The binder covered a mostly helical surface of the DNA starvation/stationary phase protection protein from Persicobacteraceae, where two stretches of the chain brought aromatic and other nonpolar side chains together, bordered by charged residues and a short loop. All structures and effects on binding described here were computed rather than measured, and they may be mistaken.

Target sequence: MKKTNIGMLPEHRKEVAMLLNTVLADEFALYIKTKKYHWNMGGMEFISLHKFLDELAEQQLELIDEIAERNLHIGEYAIGSLSAFQKLTNMVEDDEAKDVKEMIANLVNDHETLIRYLRAHADEVLDKYKDAGTNDYFIQWMEAHEKIAWMLRAHLS

Starting binder sequence: SVEEKLAQIMRNFARMNELYAELFRLQNDPGGSQGDIEAVEAQIEEVFQRILREPDDAWEEYRQ

Backbone model:
Amino acid sequence: MKKTNIGMLPEHRKEVAMLLNTVLADEFALYIKTKKYHWNMGGMEFISLHKFLDELAEQQLELIDEIAERNLHIGEYAIGSLSAFQKLTNMVEDDEAKDVKEMIANLVNDHETLIRYLRAHADEVLDKYKDAGTNDYFIQWMEAHEKIAWMLRAHLS
Amino acid sequence: SVEEKLAQIMRNFARMNELYAELFRLQNDPGGSQGDIEAVEAQIEEVFQRILREPDDAWEEYRQ
Repeated sequence: MKKTNIGMLPEHRKEVAMLLNTVLADEFALYIKTKKYHWNMGGMEFISLHKFLDELAEQQLELIDEIAERNLHIGEYAIGSLSAFQKLTNMVEDDEAKDVKEMIANLVNDHETLIRYLRAHADEVLDKYKDAGTNDYFIQWMEAHEKIAWMLRAHLS
Repeated sequence: SVEEKLAQIMRNFARMNELYAELFRLQNDPGGSQGDIEAVEAQIEEVFQRILREPDDAWEEYRQ
């Protein structure tokens, strides 16, 4: 198999892959929470929001693919086991929320946690590891989650 | 304004709930017609597409 030769130092590719795998773990954890709230959101007065959460989960699966494939693009390995996700994620699991507003507030907090992570590391991947491609992805993913958080926050008024 | 666009999006969420309530009534009415059901289903789809698209329009304006 031909070795990756894309103008990145091998140690830099490994550092970026660790950041990508952390984002991947966060996105999977967020996907699971979004599906859990979708399954458990009841009542006809919430059916539009119930359906909307399913659409968000589909969008999150697309982001998951993009994050995993970026690892491969830079010649590194994407994680893909429950234990690896649990080890790396910054997300907090929730087995207790039963109120719709509590569910939405938890999702807003989760999206904001991922936004802060992506913002904090976007400059790092460019400046430290010279990976403008991953910097651009981090910015795009951050903005996608900013839009989602804005929409969800509107439901808390 | 961005506030007005967000308010419209939130009204669309509420409108969709109303349309689903109407759909449920029609589906459980022995006299309900398939044409009426299909009309309500089309309205649900239209409103949901607006819910999905309108944030993009508002967000794009806000970012510019």

The starting design, a 64-residue minibinder, met this surface with two helices. Each variant was made by swapping binder residues in the best design up to that point, called the parent, and was compared with it.

The first variant carried Leu6→Asp, in helix 1, where the leucine had rested against the target's Trp150 and Ala154. The swap was predicted to be tolerated, with no gain, and was not kept. Aspartate gave up the nonpolar contacts but formed a hydrogen bond to Trp150, while the binder's Lys5, Ile9 and Pro55 gained contact with that ring. These additions may have offset the loss.

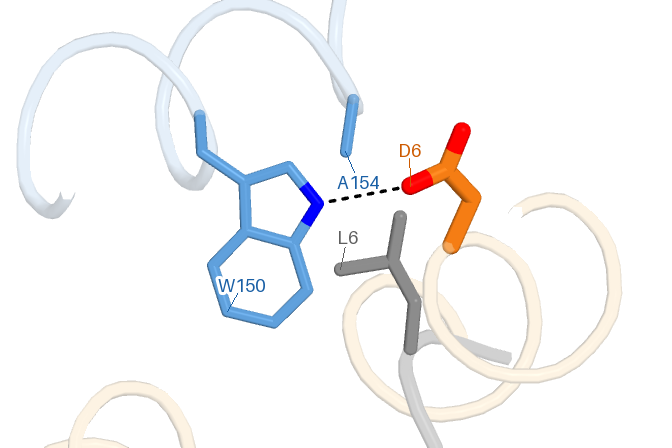
Leu6→Asp is shown beside target Trp150 and Ala154, with the old side chain in gray, the new one in orange and target residues in blue. Dashes in these pictures mark polar contacts in a single prediction; only those that persist from model to model count as bonds in the text.

Ala21→Trp enlarged a helix 1 residue that had only grazed Met44 in the target's loop. The variant ranked about level with the parent, which was retained. The tryptophan did lie against Met44, but covering a flexible side chain at the edge of the site apparently added little.

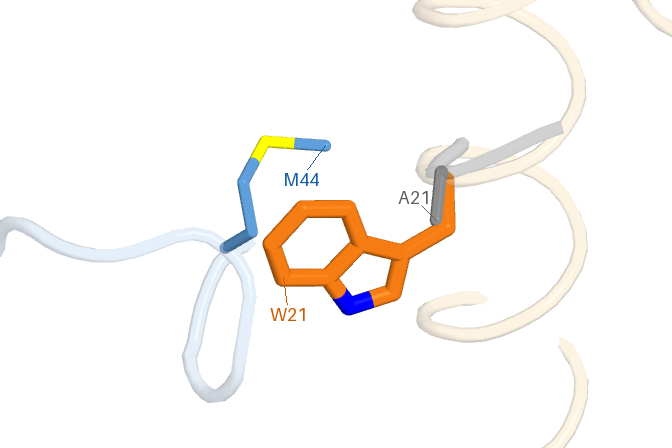
Ala21→Trp is shown with target Met44.

Leu6→Gln was paired with Gln27→Glu, both in helix 1. The leucine had touched target Trp150 and Ala154, whereas Gln27 had no lasting contact. This variant was predicted to bind better and became the parent. Gln6 kept only the Ala154 contact, but binder Lys5 now reached Trp150 and binder Ile9 reached both target residues. Glu27 stayed clear of the target. Either the local repacking or the added negative charge could have helped, and the two were not separated.

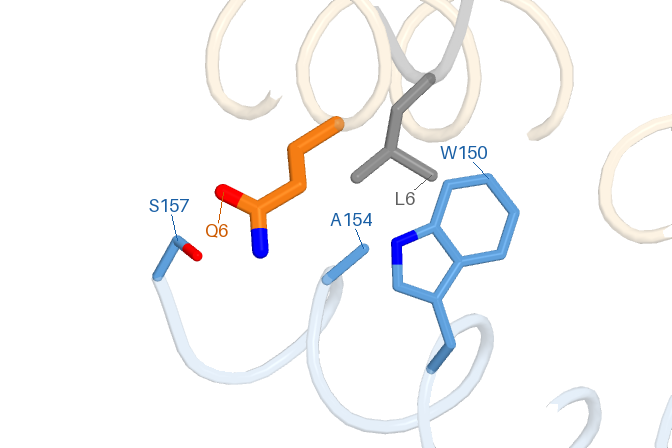
Leu6→Gln is shown with target Trp150, Ala154 and Ser157.

The next variant combined Gln6→Leu with Leu52→Asn. Gln6 had lain against target Ala154, and Leu52, in helix 2, against target Phe52 and Glu55. The modelled interaction became much weaker, and the pair was dropped. Leu6 recovered its contact with target Trp150, and binder Lys5 and Ile9 lost their recent gains, while Asn52 scarcely reached either of its predecessor's partners. Placing a polar amide beside an aromatic ring was a plausible cause, although the reversion at position 6 may have contributed.

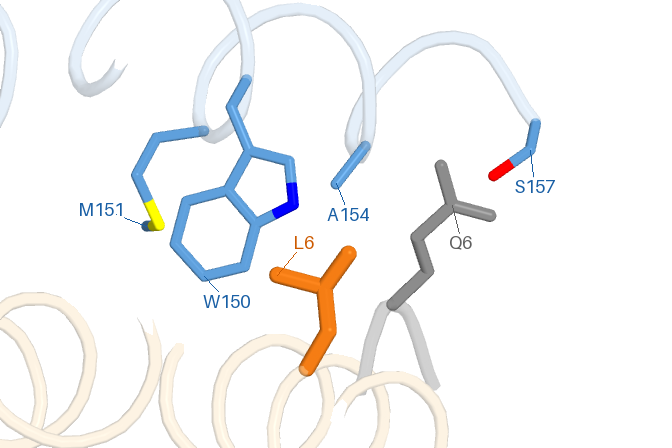
Gln6→Leu is shown with target Trp150, Met151 and Ala154.

Met16→Leu altered a helix 1 residue that had spanned the target's Ser48 and Lys51. It underperformed in silico, so methionine stayed. Leucine still touched Ser48 but no longer Lys51, suggesting that its shorter, branched side chain fitted this spot less well than flexible methionine.

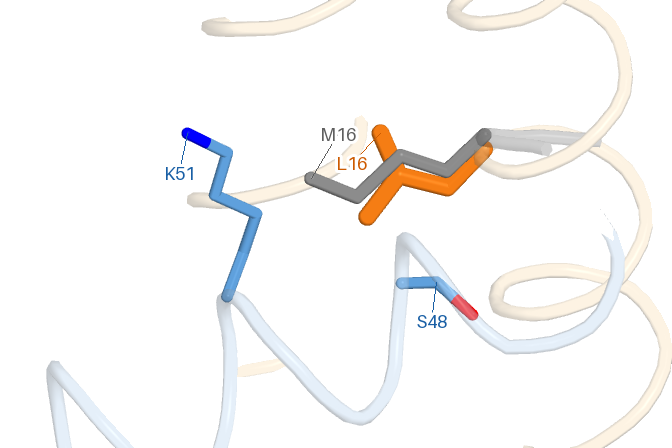
Met16→Leu is shown with target Ser48 and Lys51.

Phe48→Leu and Ile51→Val were made together in helix 2. Phe48 had lain across target Lys51, Phe52 and Glu55, and binder Ile51 had also touched Phe52. The variant ranked far worse and was discarded. It could not be placed reliably on the target, leaving no new contacts to interpret. Both swaps preserved nonpolar character while removing bulk, so the cover over target Phe52 may have become too thin.

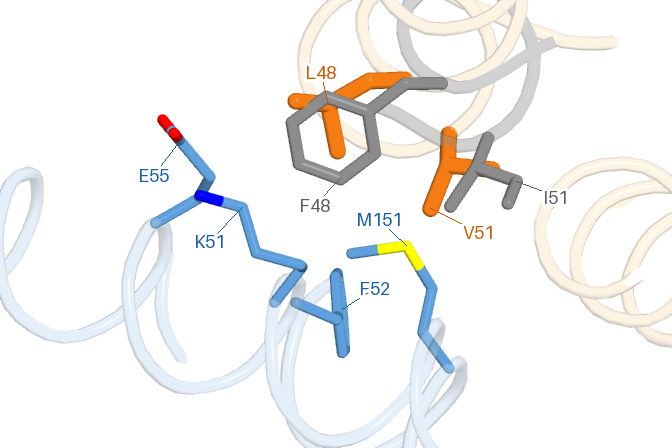
Phe48→Leu and Ile51→Val are shown with target Lys51, Phe52, Glu55 and Met151.

Phe13→Arg came with Glu54→Val. Phe13, in helix 1, had sat among target Ser48, Leu49, Phe52, Met151 and His155, with a backbone hydrogen bond to Ser48. Glu54, in helix 2, had only brushed target Trp150 and Met151. Predicted binding was about unchanged, and the parent stood. The binder had, however, adopted a different pose: Arg13 formed hydrogen bonds to the backbone of target Gln86 and Thr89 and lay along Thr89, Asn90 and Met91, while Val54 had no stable partner. The similar ranking was therefore no evidence that arginine suited the original pocket.

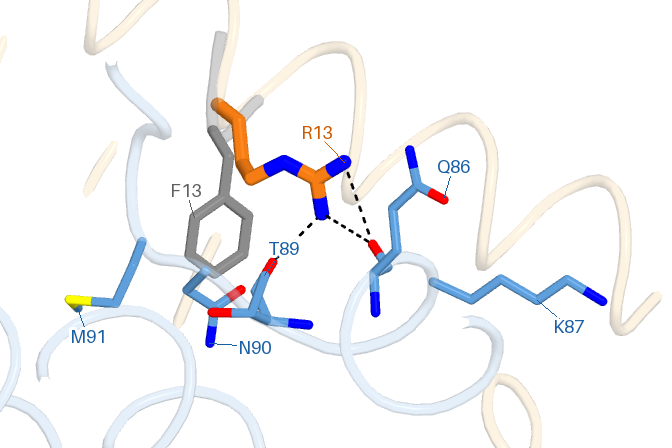
Phe13→Arg is shown near target Gln86, Thr89, Asn90 and Met91, with the old binder superimposed on the new pose.

Another variant joined Phe13→His to Ala21→Phe, changing the ring lodged between target Phe52 and His155 and the alanine close to target Met44. The combination was predicted to be severely damaging and was not adopted. No dependable binding arrangement emerged. Because tryptophan alone had been tolerated at position 21, suspicion fell mainly on histidine, which is smaller and more polar than phenylalanine.

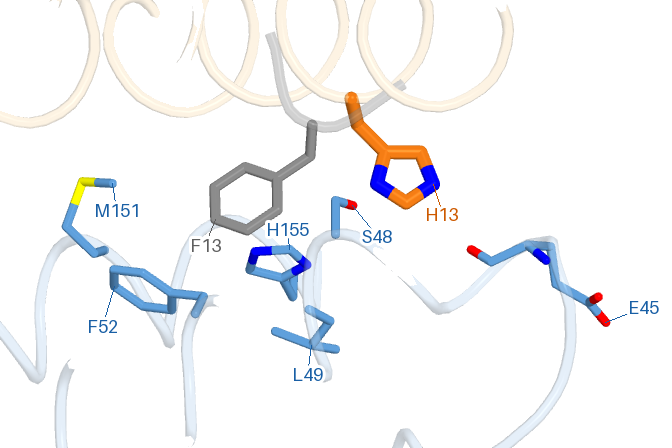
Phe13→His is shown with target Ser48, Leu49, Phe52, Met151 and His155, the variant being overlaid on the parent's pose.

Phe13→Met and Leu52→Gly replaced two binder residues that had both touched target Phe52, one from each helix. This variant was predicted to bind much worse, leaving the parent in place. Its position on the target was uncertain. Methionine lacks a flat aromatic face, and glycine removes a side chain while tending to destabilize a helix, so either swap could have been responsible.

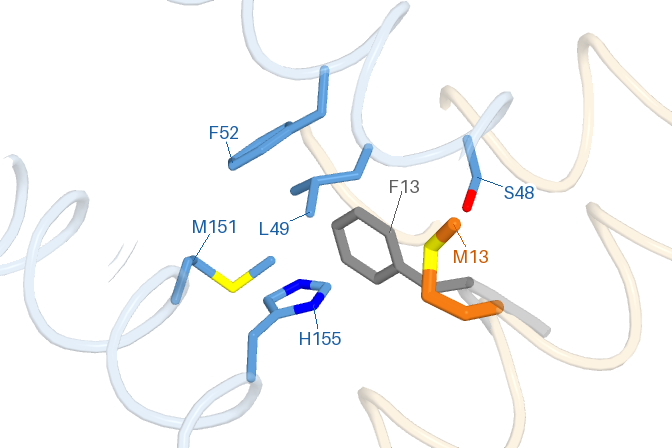
Phe13→Met is overlaid on the parent's pose among target Ser48, Leu49, Phe52, Met151 and His155.

Phe13→Ile and Phe48→Tyr changed two binder rings that had flanked target Phe52, with Phe48 also meeting target Lys51 and Glu55. The pair underperformed heavily in silico and was set aside. Again the model gave no trustworthy placement. Branched isoleucine may have filled the pocket poorly, or the tyrosine hydroxyl may have been hard to accommodate.

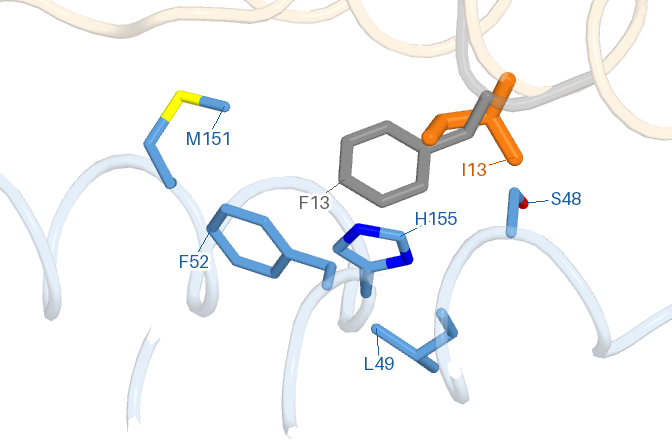
Phe13→Ile is shown in the parent's pose with target Ser48, Leu49, Phe52, Met151 and His155.

Pro55→Phe was a single swap in helix 2, where proline had contacted target Lys147, Trp150 and Met151. The modelled interaction became stronger, and this variant took over as parent. Phe55 gave up Lys147 but kept the other two contacts and reached target Phe52, linking the two stretches of the site. Binder Glu45 gained a salt bridge to target Lys51. Binder Gln6 and Trp59 replaced Lys5 and Ile9 against Trp150, and Gln6 left target Ala154. The larger ring probably filled the nonpolar patch more completely, and removing proline may also have steadied the helix.

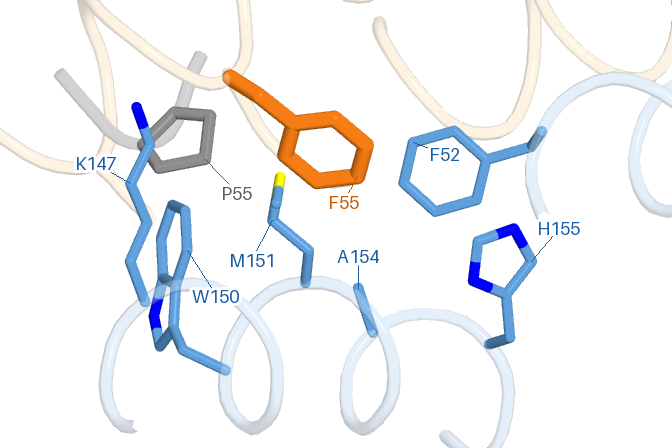
Pro55→Phe is shown with target Phe52, Lys147, Trp150 and Met151.

Phe24→Leu was combined with Leu52→Arg. Phe24, in helix 1, had covered target Met44 and Ile47, and Leu52 still met target Phe52 and Glu55. The variant ranked far below its parent and was not carried forward. Leu24 kept only Met44, and Arg52 formed a salt bridge with Glu55 but lost Phe52. The new charge pair apparently could not repay the nonpolar contact lost at one or both positions.

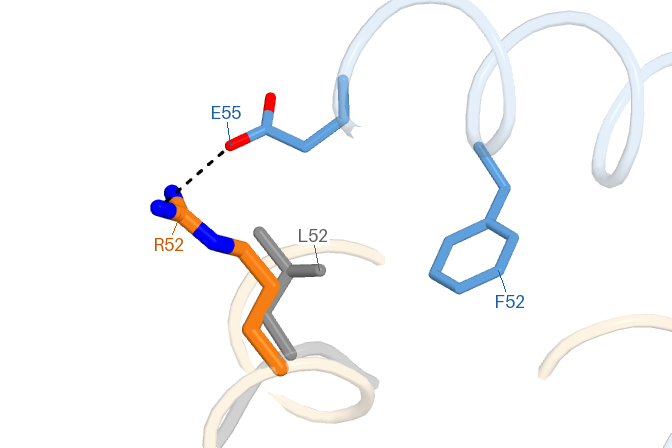
Leu52→Arg is shown with target Phe52 and Glu55.

Gln6→Leu was then tried with Val47→Leu. In this parent Gln6 touched target Trp150, while Val47, in helix 2, made no persistent contact. The variant outperformed the parent in silico and replaced it. Leu6 likewise touched Trp150 and Leu47 stayed off the target, so the contacts did not explain the gain. Leucine favors a helix more than valine does and may have supported the fold. Since an earlier improvement had included the opposite swap at position 6, neither residue there was clearly superior.

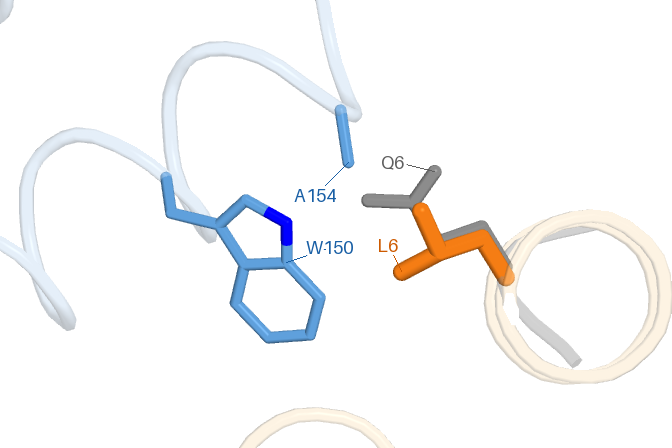
Gln6→Leu is shown with target Trp150 and Ala154.

Gln8→Arg and Tyr62→His changed, respectively, a helix 1 residue with no regular target partner and a helix 2 residue leaning on target Trp150. The ranking hardly moved, and neither was kept. Arg8 found no partner either, and His62 preserved the Trp150 contact, suggesting that a smaller ring sufficed there.

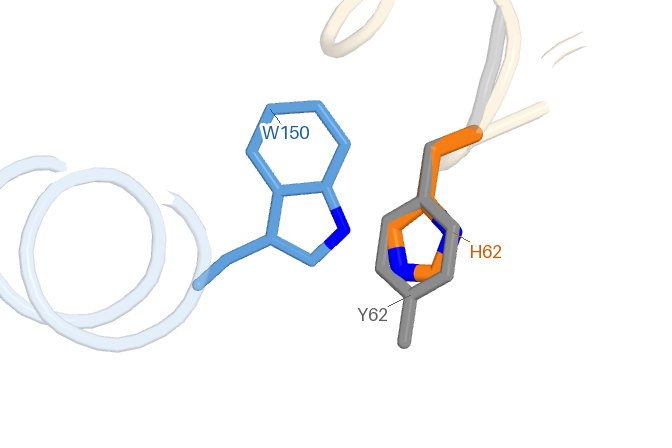
Tyr62→His is shown with target Trp150.

Tyr62→His was also paired with Gly35→Ala. The tyrosine had touched target Trp150, whereas the glycine, in helix 2, lay outside the interface. These swaps were predicted to be tolerated without benefit, so the parent remained. Histidine again met Trp150 and Ala35 made no lasting contact, consistent with a largely undisturbed interface.

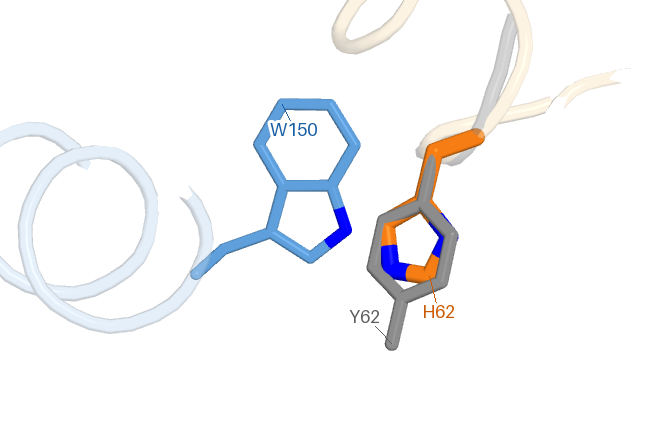
Tyr62→His is shown beside target Trp150.

Gly35→Ala was tested alone, at the same noncontacting position. The modelled interaction was essentially unchanged, and glycine was retained. Alanine did not engage the target, and any helix stabilization it offered was apparently too small to matter.

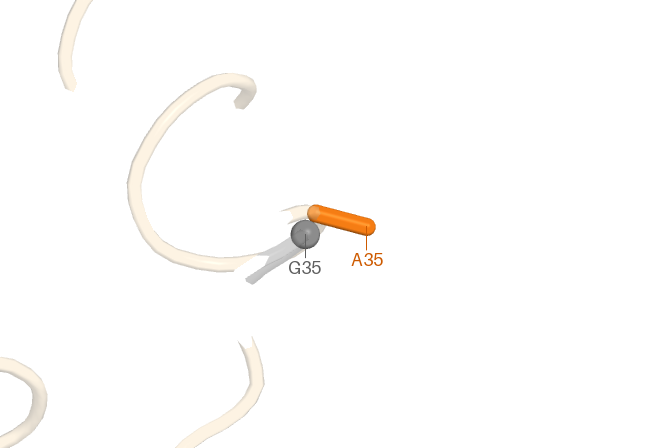
Gly35→Ala is shown with no target residue near enough to be drawn.

The best design overall carried Gln27→Glu, Val47→Leu and Pro55→Phe, with position 6 restored to its original leucine. It was predicted to bind far better than the starting design, and its interface was modelled with confidence.

Final binder sequence: SVEEKLAQIMRNFARMNELYAELFRLENDPGGSQGDIEAVEAQIEELFQRILREFDDAWEEYRQ

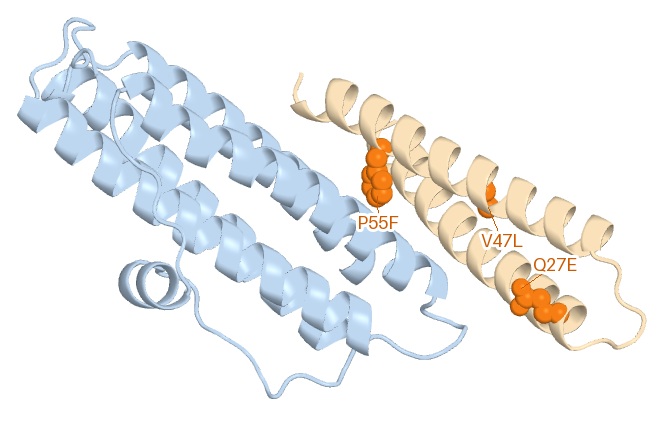
The whole final complex is shown with the target in pale blue, the binder in pale orange and the side chains that differ from the start as orange spheres.

Taken together, the predictions favored large nonpolar side chains around the target's Phe52: phenylalanine at binder positions 13, 48 and 55, and leucine at 52. The evidence was most direct for Phe55, because the other three were changed only in paired swaps. Methionine was preferred to leucine at position 16. Target Trp150 was covered by binder Leu6, Phe55, Ala58, Trp59 and Tyr62, of which positions 6 and 62 accepted more polar substitutes. Polar contacts bordered this center, although none was tested directly: binder Asn17 formed hydrogen bonds with target Glu45 and Ser48, and binder Glu45, Asp56 and Arg63 paired with target Lys51, Lys147 and Glu143, respectively. Extra bulk near target Met44 brought no predicted gain. Above all, the predictions argued against shrinking the side chains around target Phe52 or making them polar, even in exchange for a salt bridge.